The target was a GAD-like domain-containing protein from Actinomyces.

Target sequence: MRMSKEEWHQGWLHATPEWVDANMDDLVEEGYAPMGVGHPVTQEHVGYFGGVLPASVLHLWRRFGFEGFGQGRWWFTDPFRWAPVVDAWLEGTPVPFPSQRWWCLARNATGDMELWGEVSGPALTVDPVMGWVRPHAGRAARMSDPVMRERLGATTLASPRRRTWTTTTRVCWWPTGPSSTWGCWGLTRSTG

Starting minibinder: MEDVLIRVFRNKKGEKMFLLVYYSKKSDLVRLIMKDSKGKELERIIVKKKDAEENIEKIIKKYQ

Here is the predicted structure of the unmutated complex.
């Protein structure tokens, strides 16, 4: 049995390690079982990222390593190994944040990436299939709150981007017309 | 309060191009700004939200 409702709320308020683990345990129970193929966090990771990323991220790295989940639907990404990919996407890209280093912390099966900026936190996502870079200024704004920063560290890893590809799957990025619903661009993948 | 999406692609010469799509909840208008690899603005257009997808596709194709 997991945390009680009160224990969950207290863990959330303080972004405790127990609350962080509970988020991942929920994801695993939802069908994102760890594959057992991840490589462990190293002293180099801890040395560089210990002052850069939230403790919640390092906590999950220590527990799972750079693991794949749900038969490859979601990955904790080794930021050093993926740095050339991030650099290639962001070179010259006019993102609305101060100049900083960006690191891929997680990705899904279609290569959608969650990027963590050393100043701006989890404020960029990349859709490599369609070529979109999406800023999230609201997430960047929350980096001045240390507890919110820890929560966002945990949820960046524990809340997978669950876009699946089918011949009918569409991805929506902005509202359309006067409603809050934006227009959609369809993604097509080979069935086979 | 405007948001932005950035489409990253390559032109006919293989150079990076950036289409910036500015939009907001409170406007029926979307602003499209095309920039080259050096950040130079090449063109801009303003379209209605209902026409945005078509015009995004059209302006990108012009440079591909």
């Amino acid at each position: 049995m997991r945390m009680s409702k009160e224990e969950w709320h207290q863990g959330w308020l303080h972004a405790t390690p127990e609350w962080v683990d509970a988020n991942m345990d929920d994801l695993v129970e939802e069908g994102y079982a760890p594959m057992g193929v991840g490589h462990p966090v190293t002293q180099e990771h801890v040395g560089y990222f210990g002052g850069v990323l939230p403790a919640s991220v390092l906590h999950l790295w220590r527990r799972f390593g750079f693991e794949g989940f749900g038969q490859g639907r979601w990955w904790f990404t080794d930021p050093f190994r993926w740095a050339p990919v991030v650099d290639a996407w962001l070179e010259g890209t006019p993102v609305p944040f101060p100049s900083q280093r960006w690191w891929c912390l997680a990705r899904n099966a279609t290569g959608d990436m969650e990027l963590w900026g050393e100043v701006s936190g989890p404020a960029l996502t990349v859709d490599p299939v369609m070529g979109w870079v999406r800023p999230h200024a609201g997430r960047a704004a929350r980096m001045s709150d240390p507890v919110m920063r820890e929560r966002l560290g945990a949820t960046t890893l524990a809340s997978p981007r669950r876009r699946t590809w089918t011949t009918t799957t569409r991805v929506c990025w902005w509202p359309t017309g006067p409603s809050s619903t934006w227009g959609c661009w369809g993604l097509t993948r080979s069935t086979g | 309060m405007e948001d932005v999406l950035i489409r990253v692609f390559r032109n006919k010469k293989g150079e990076k191009m950036f289409l910036l799509v500015y939009y907001s909840k409170k406007s029926d208008l979307v602003r499209l700004i095309m920039k080259d690899s050096k950040g130079k603005e090449l063109e801009r257009i303003i379209v209605k939200k209902k026409d945005a997808e078509e015009n995004i596709e059209k302006i990108i194709k012009k440079y591909q």

All structures and binding changes described here were computed, not measured in the lab.

The first step edited the binder from K to L at position 16 and F to M at position 18, and it was predicted to bind far less strongly. Both sat on its second strand, where K16 had hydrogen-bonded to the backbone of target A88, W89 and E91, and F18 had rested against target G92, T93 and P94. The variant could not be placed reliably, so the starting design remained the parent sequence.

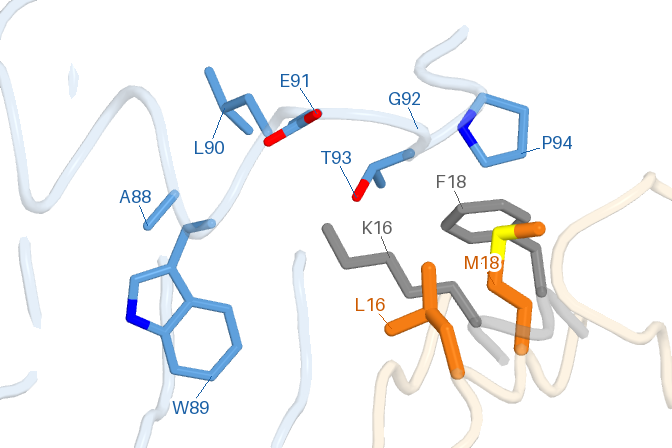
K to L at position 16 and F to M at position 18 beside target A88 to P94, with old side chains gray, new ones orange and target residues blue. Here and below, any dashes link polar atoms that lie close in one sampled model; some don't hold up in repeat predictions, and the text doesn't count them.

Pairing K to L at position 16 with A to Y at position 52, in the binder's helix, appeared to leave it worse at binding in the model. A52 had only grazed target W174. Again no trustworthy pose emerged, though leucine's inability to make lysine's side-chain hydrogen bonds may have contributed both times.

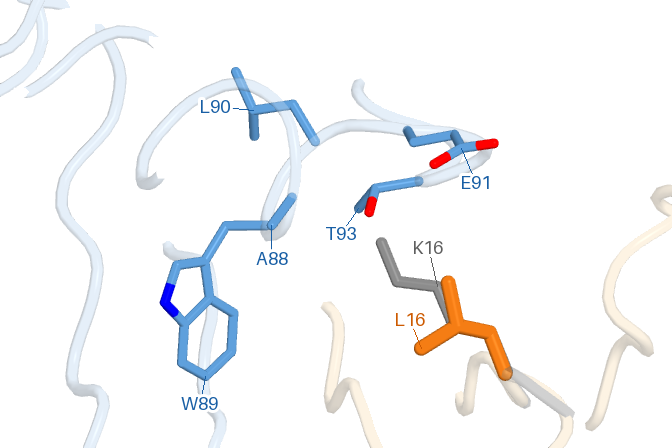
K to L at position 16, laid onto the parent's pose near target A88, W89 and E91.

Following R to L at position 7 and F to L at position 18, the binder was expected to bind much less tightly. On its first strand, R7 had hydrogen-bonded to the backbone of target M130 and lain along M130, G131 and W132. Leucine could not supply that bond, but the new pose was too uncertain to interpret.

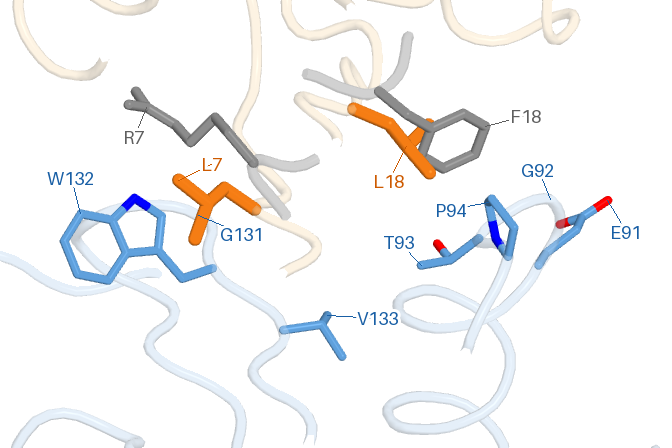
R to L at position 7 and F to L at position 18, near target P94, G131 and W132.

Predicted binding with L to I at position 20 and E to Q at position 53 improved greatly. Binder residue 20 stayed against target P94, residue 53 switched from target W185 to W174, and binder Y23 lost target W182. A neutral amide may have suited these tryptophans better than a negative charge, or isoleucine may have fitted the proline better. Both edits entered the parent sequence.

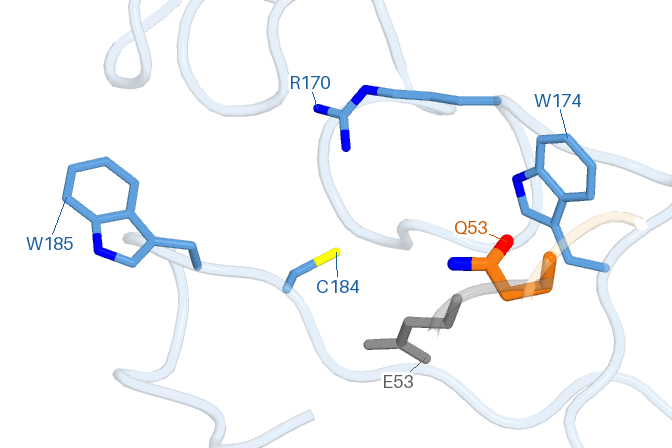
E to Q at position 53, with target R170, W174 and W185.

Next came I to L at position 6 and Q to R at position 53: computed binding was sharply down against the parent sequence. Binder residue 6 kept its backbone hydrogen bond to target V133, but its packing shifted from T93 to V133. Residue 53 left target W174 for L187. Either change could have hurt, despite new contacts elsewhere with target W173 and W174.

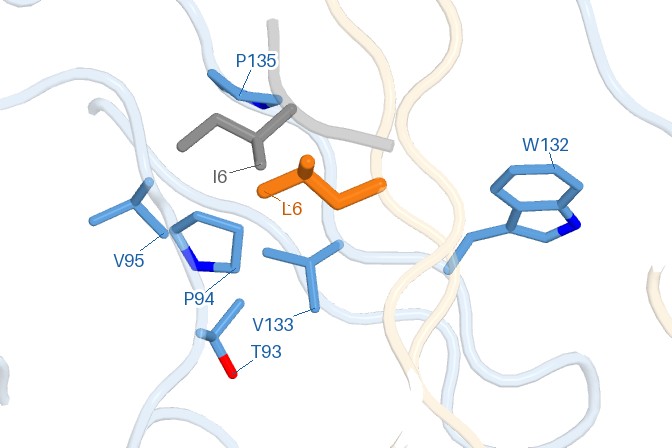
I to L at position 6, among target T93, P94, V95 and V133.

F to Y at position 18 with Q to L at position 53 was likely a large setback, according to the prediction. The tyrosine kept the old ring's contacts and added a hydrogen bond to the backbone of target E91, while residue 53 moved from target W174 back to W185. An extra hydrogen bond was no guarantee of a better design.

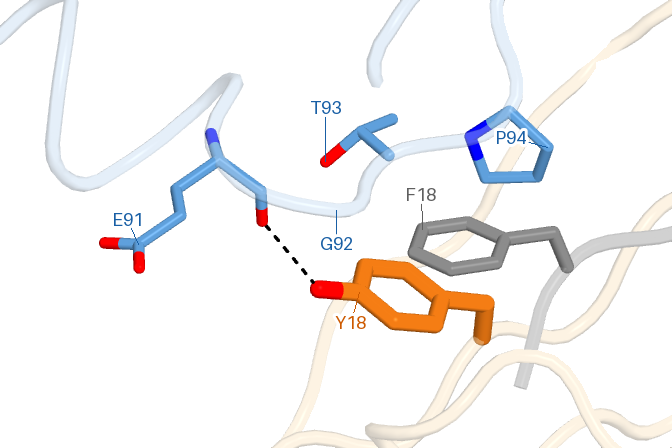
F to Y at position 18, beside target E91 to P94.

Edited from M to E at position 1 and I to V at position 60, the binder was predicted to bind more strongly. Neither position, one in a loop and one in the helix, touched the target consistently before or after. Binder Y23 gained contact with target W174, but the contacts offered no direct explanation. Both edits were carried into the parent sequence.

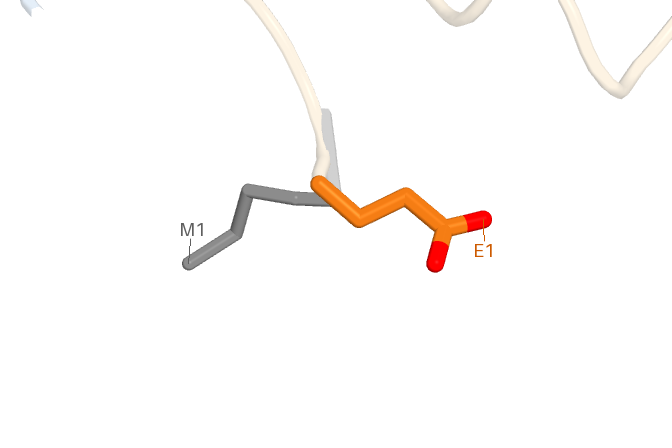
M to E at position 1, with the old binder laid onto the new pose and no target residue close enough to draw.

In the model, F to T at position 18 and K to V at position 49 left the binder far worse at binding. The smaller threonine kept target P94 but lost G92 and T93, and binder I6 lost P94, suggesting poorer coverage of that loop. In the helix, residue 49 merely traded a faint contact with target W182 for one with W174.

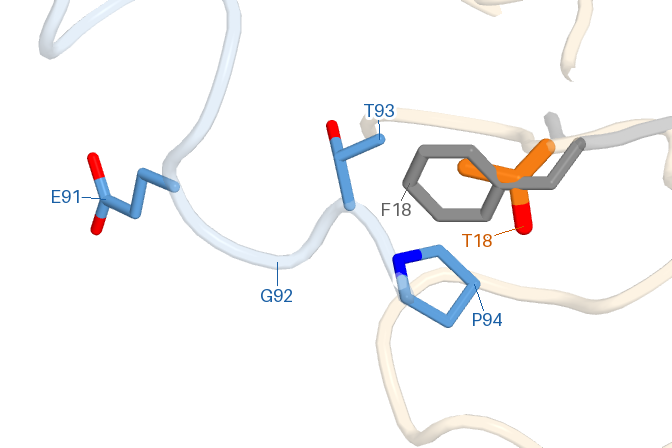
F to T at position 18, next to target G92, T93 and P94.

After F to A at position 18 and Y to R at position 23, the binder was expected to hold the target less tightly. Alanine reached only target P94, and arginine found no lasting partner where tyrosine had met target W174. Each edit removed an aromatic ring from the second strand, probably at a cost in packing.

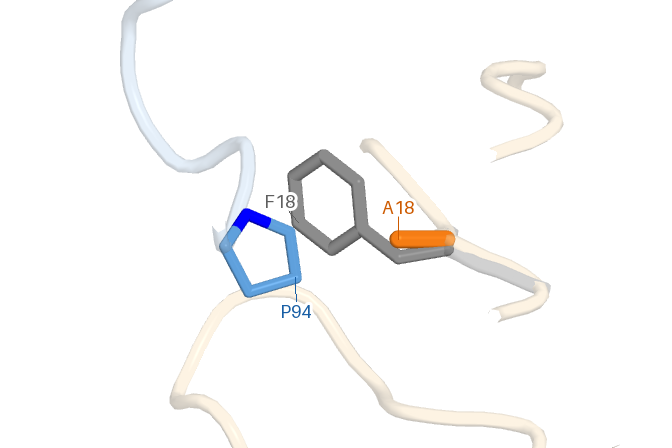
F to A at position 18 near target P94, with the old binder laid onto the new pose.

Modelled binding with R to A at position 7 and E to A at position 57 worsened greatly. Residue 7 lost its hydrogen bond and only skimmed the target, while residue 57 gave up a marginal contact with target M130. Binder V21 and I56 both came away from target W132, which may have outweighed a new hydrogen bond from binder Y23 to target R134.

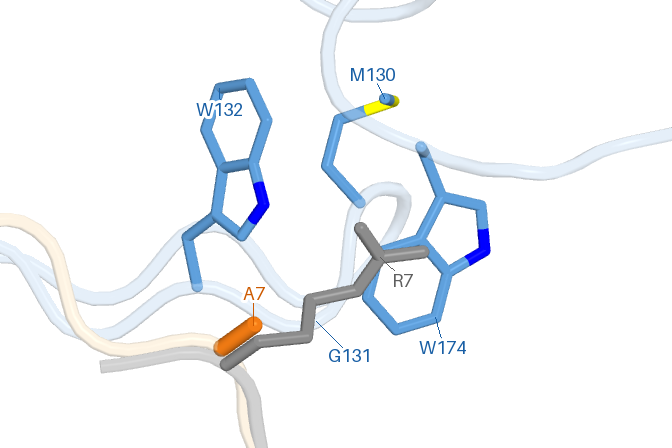
R to A at position 7, with target M130, G131, W132 and W174.

The next step made Y to W at position 23 and K to I at position 25, and predicted binding was down against the parent sequence. The tryptophan spread across target W173, W174 and P175, loop residue 25 moved from target T176 to P175, and binder E57 picked up target W185. This broader contact did not explain the decline.

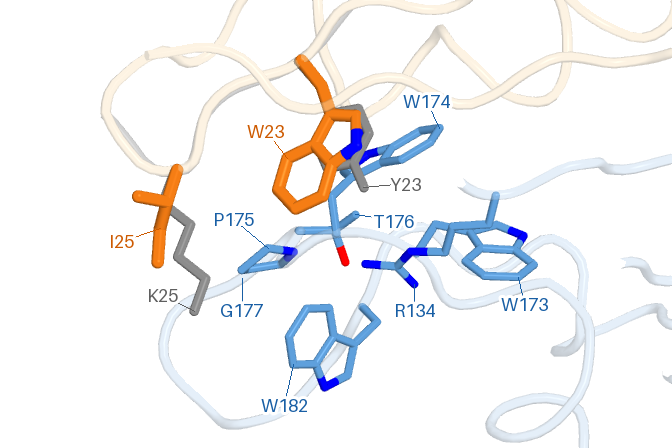
Y to W at position 23 and K to I at position 25, near target W173 to T176.

V to A at position 8 with E to Y at position 57 was a major predicted setback. Binder V8 had leaned on target W89 and paired its backbone with target G131, whereas E57 had hardly reached target M130. Shrinking the valine may have loosened that pairing, but there was no dependable pose to confirm it.

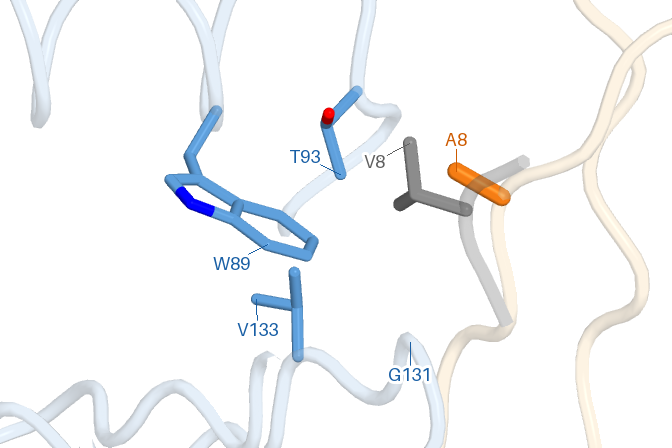
V to A at position 8, near target W89 and G131.

With R to Q at position 7 and K to H at position 49, the binder was predicted to bind less strongly. Glutamine kept the hydrogen bond to target M130 and added one to W132, but packed only against W132, and histidine made no steady contact. The pose shifted, with binder Y23 bonding to target R134 and binder V21 and I56 leaving W132. Hydrogen bonding alone seemed unable to replace arginine's long side chain.

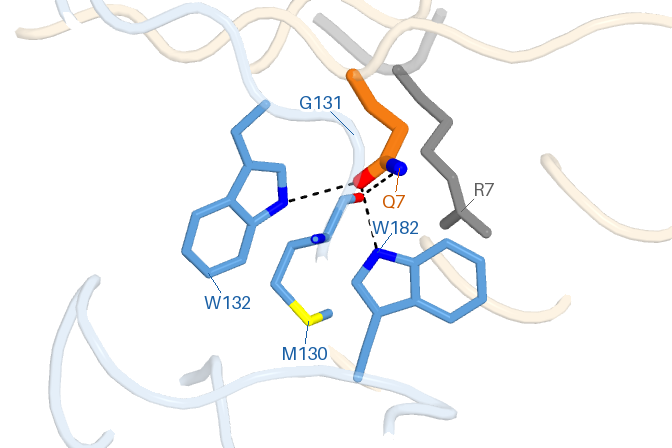
R to Q at position 7, beside target M130, G131 and W132.

R to E at position 7 and F to A at position 18 appeared to make modelled binding much worse. Glutamate formed a salt bridge with target R170 but lost the bond to M130, and alanine again retained only target P94. The binder shifted, gaining contacts with target V133 and R134, while its V8 lost target W89 and its V21 and I56 lost target W132.

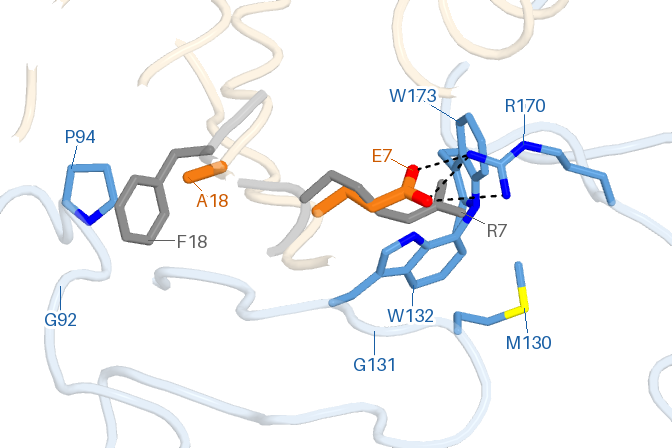
R to E at position 7 and F to A at position 18, with target P94, W132 and R170.

Following I to R at position 6 and F to Y at position 18, the binder was expected to bind far less tightly. Its I6 had nestled against target T93, P94 and V95, a largely nonpolar patch that probably disfavored a charge. With no reliable pose, neither edit could be singled out.

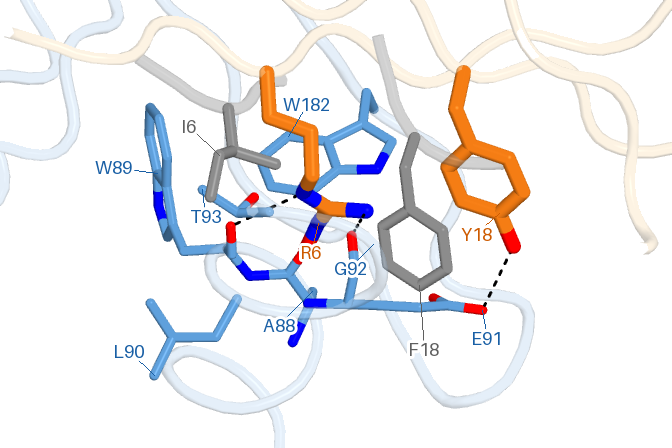
I to R at position 6 and F to Y at position 18, with target W89, G92 and T93.

The best design overall combined M to E at position 1, L to I at position 20, E to Q at position 53 and I to V at position 60. It was predicted to bind far better than the start, with a confidently modelled interface.

Final sequence: EEDVLIRVFRNKKGEKMFLIVYYSKKSDLVRLIMKDSKGKELERIIVKKKDAQENIEKIVKKYQ

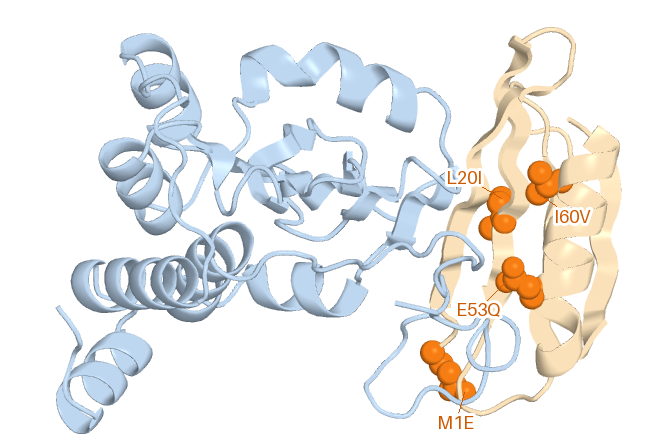
The whole final complex, with the target pale blue, the binder pale orange and side chains that differ from the start as orange spheres.

The predictions favored a binder whose first strand paired with the backbone of target G131 and V133, using the branched, nonpolar I6 and V8, with the long R7 between them reaching target M130. On the second strand, they favored K16 donating hydrogen bonds to the target backbone, the F18 ring covering target G92 to P94, and I20 against P94. Binder L5, V21, Y23, A52 and I56 supplied nonpolar surface for target W132, W173 and W174, and neutral, polar Q53 accompanied the largest gain.

Because the edits came in pairs, these individual preferences remained inferences. The predictions disfavored designs that replaced binder I6, R7, V8, K16 or F18, or drew V21 and I56 away from target W132, even when a new hydrogen bond or salt bridge came in exchange.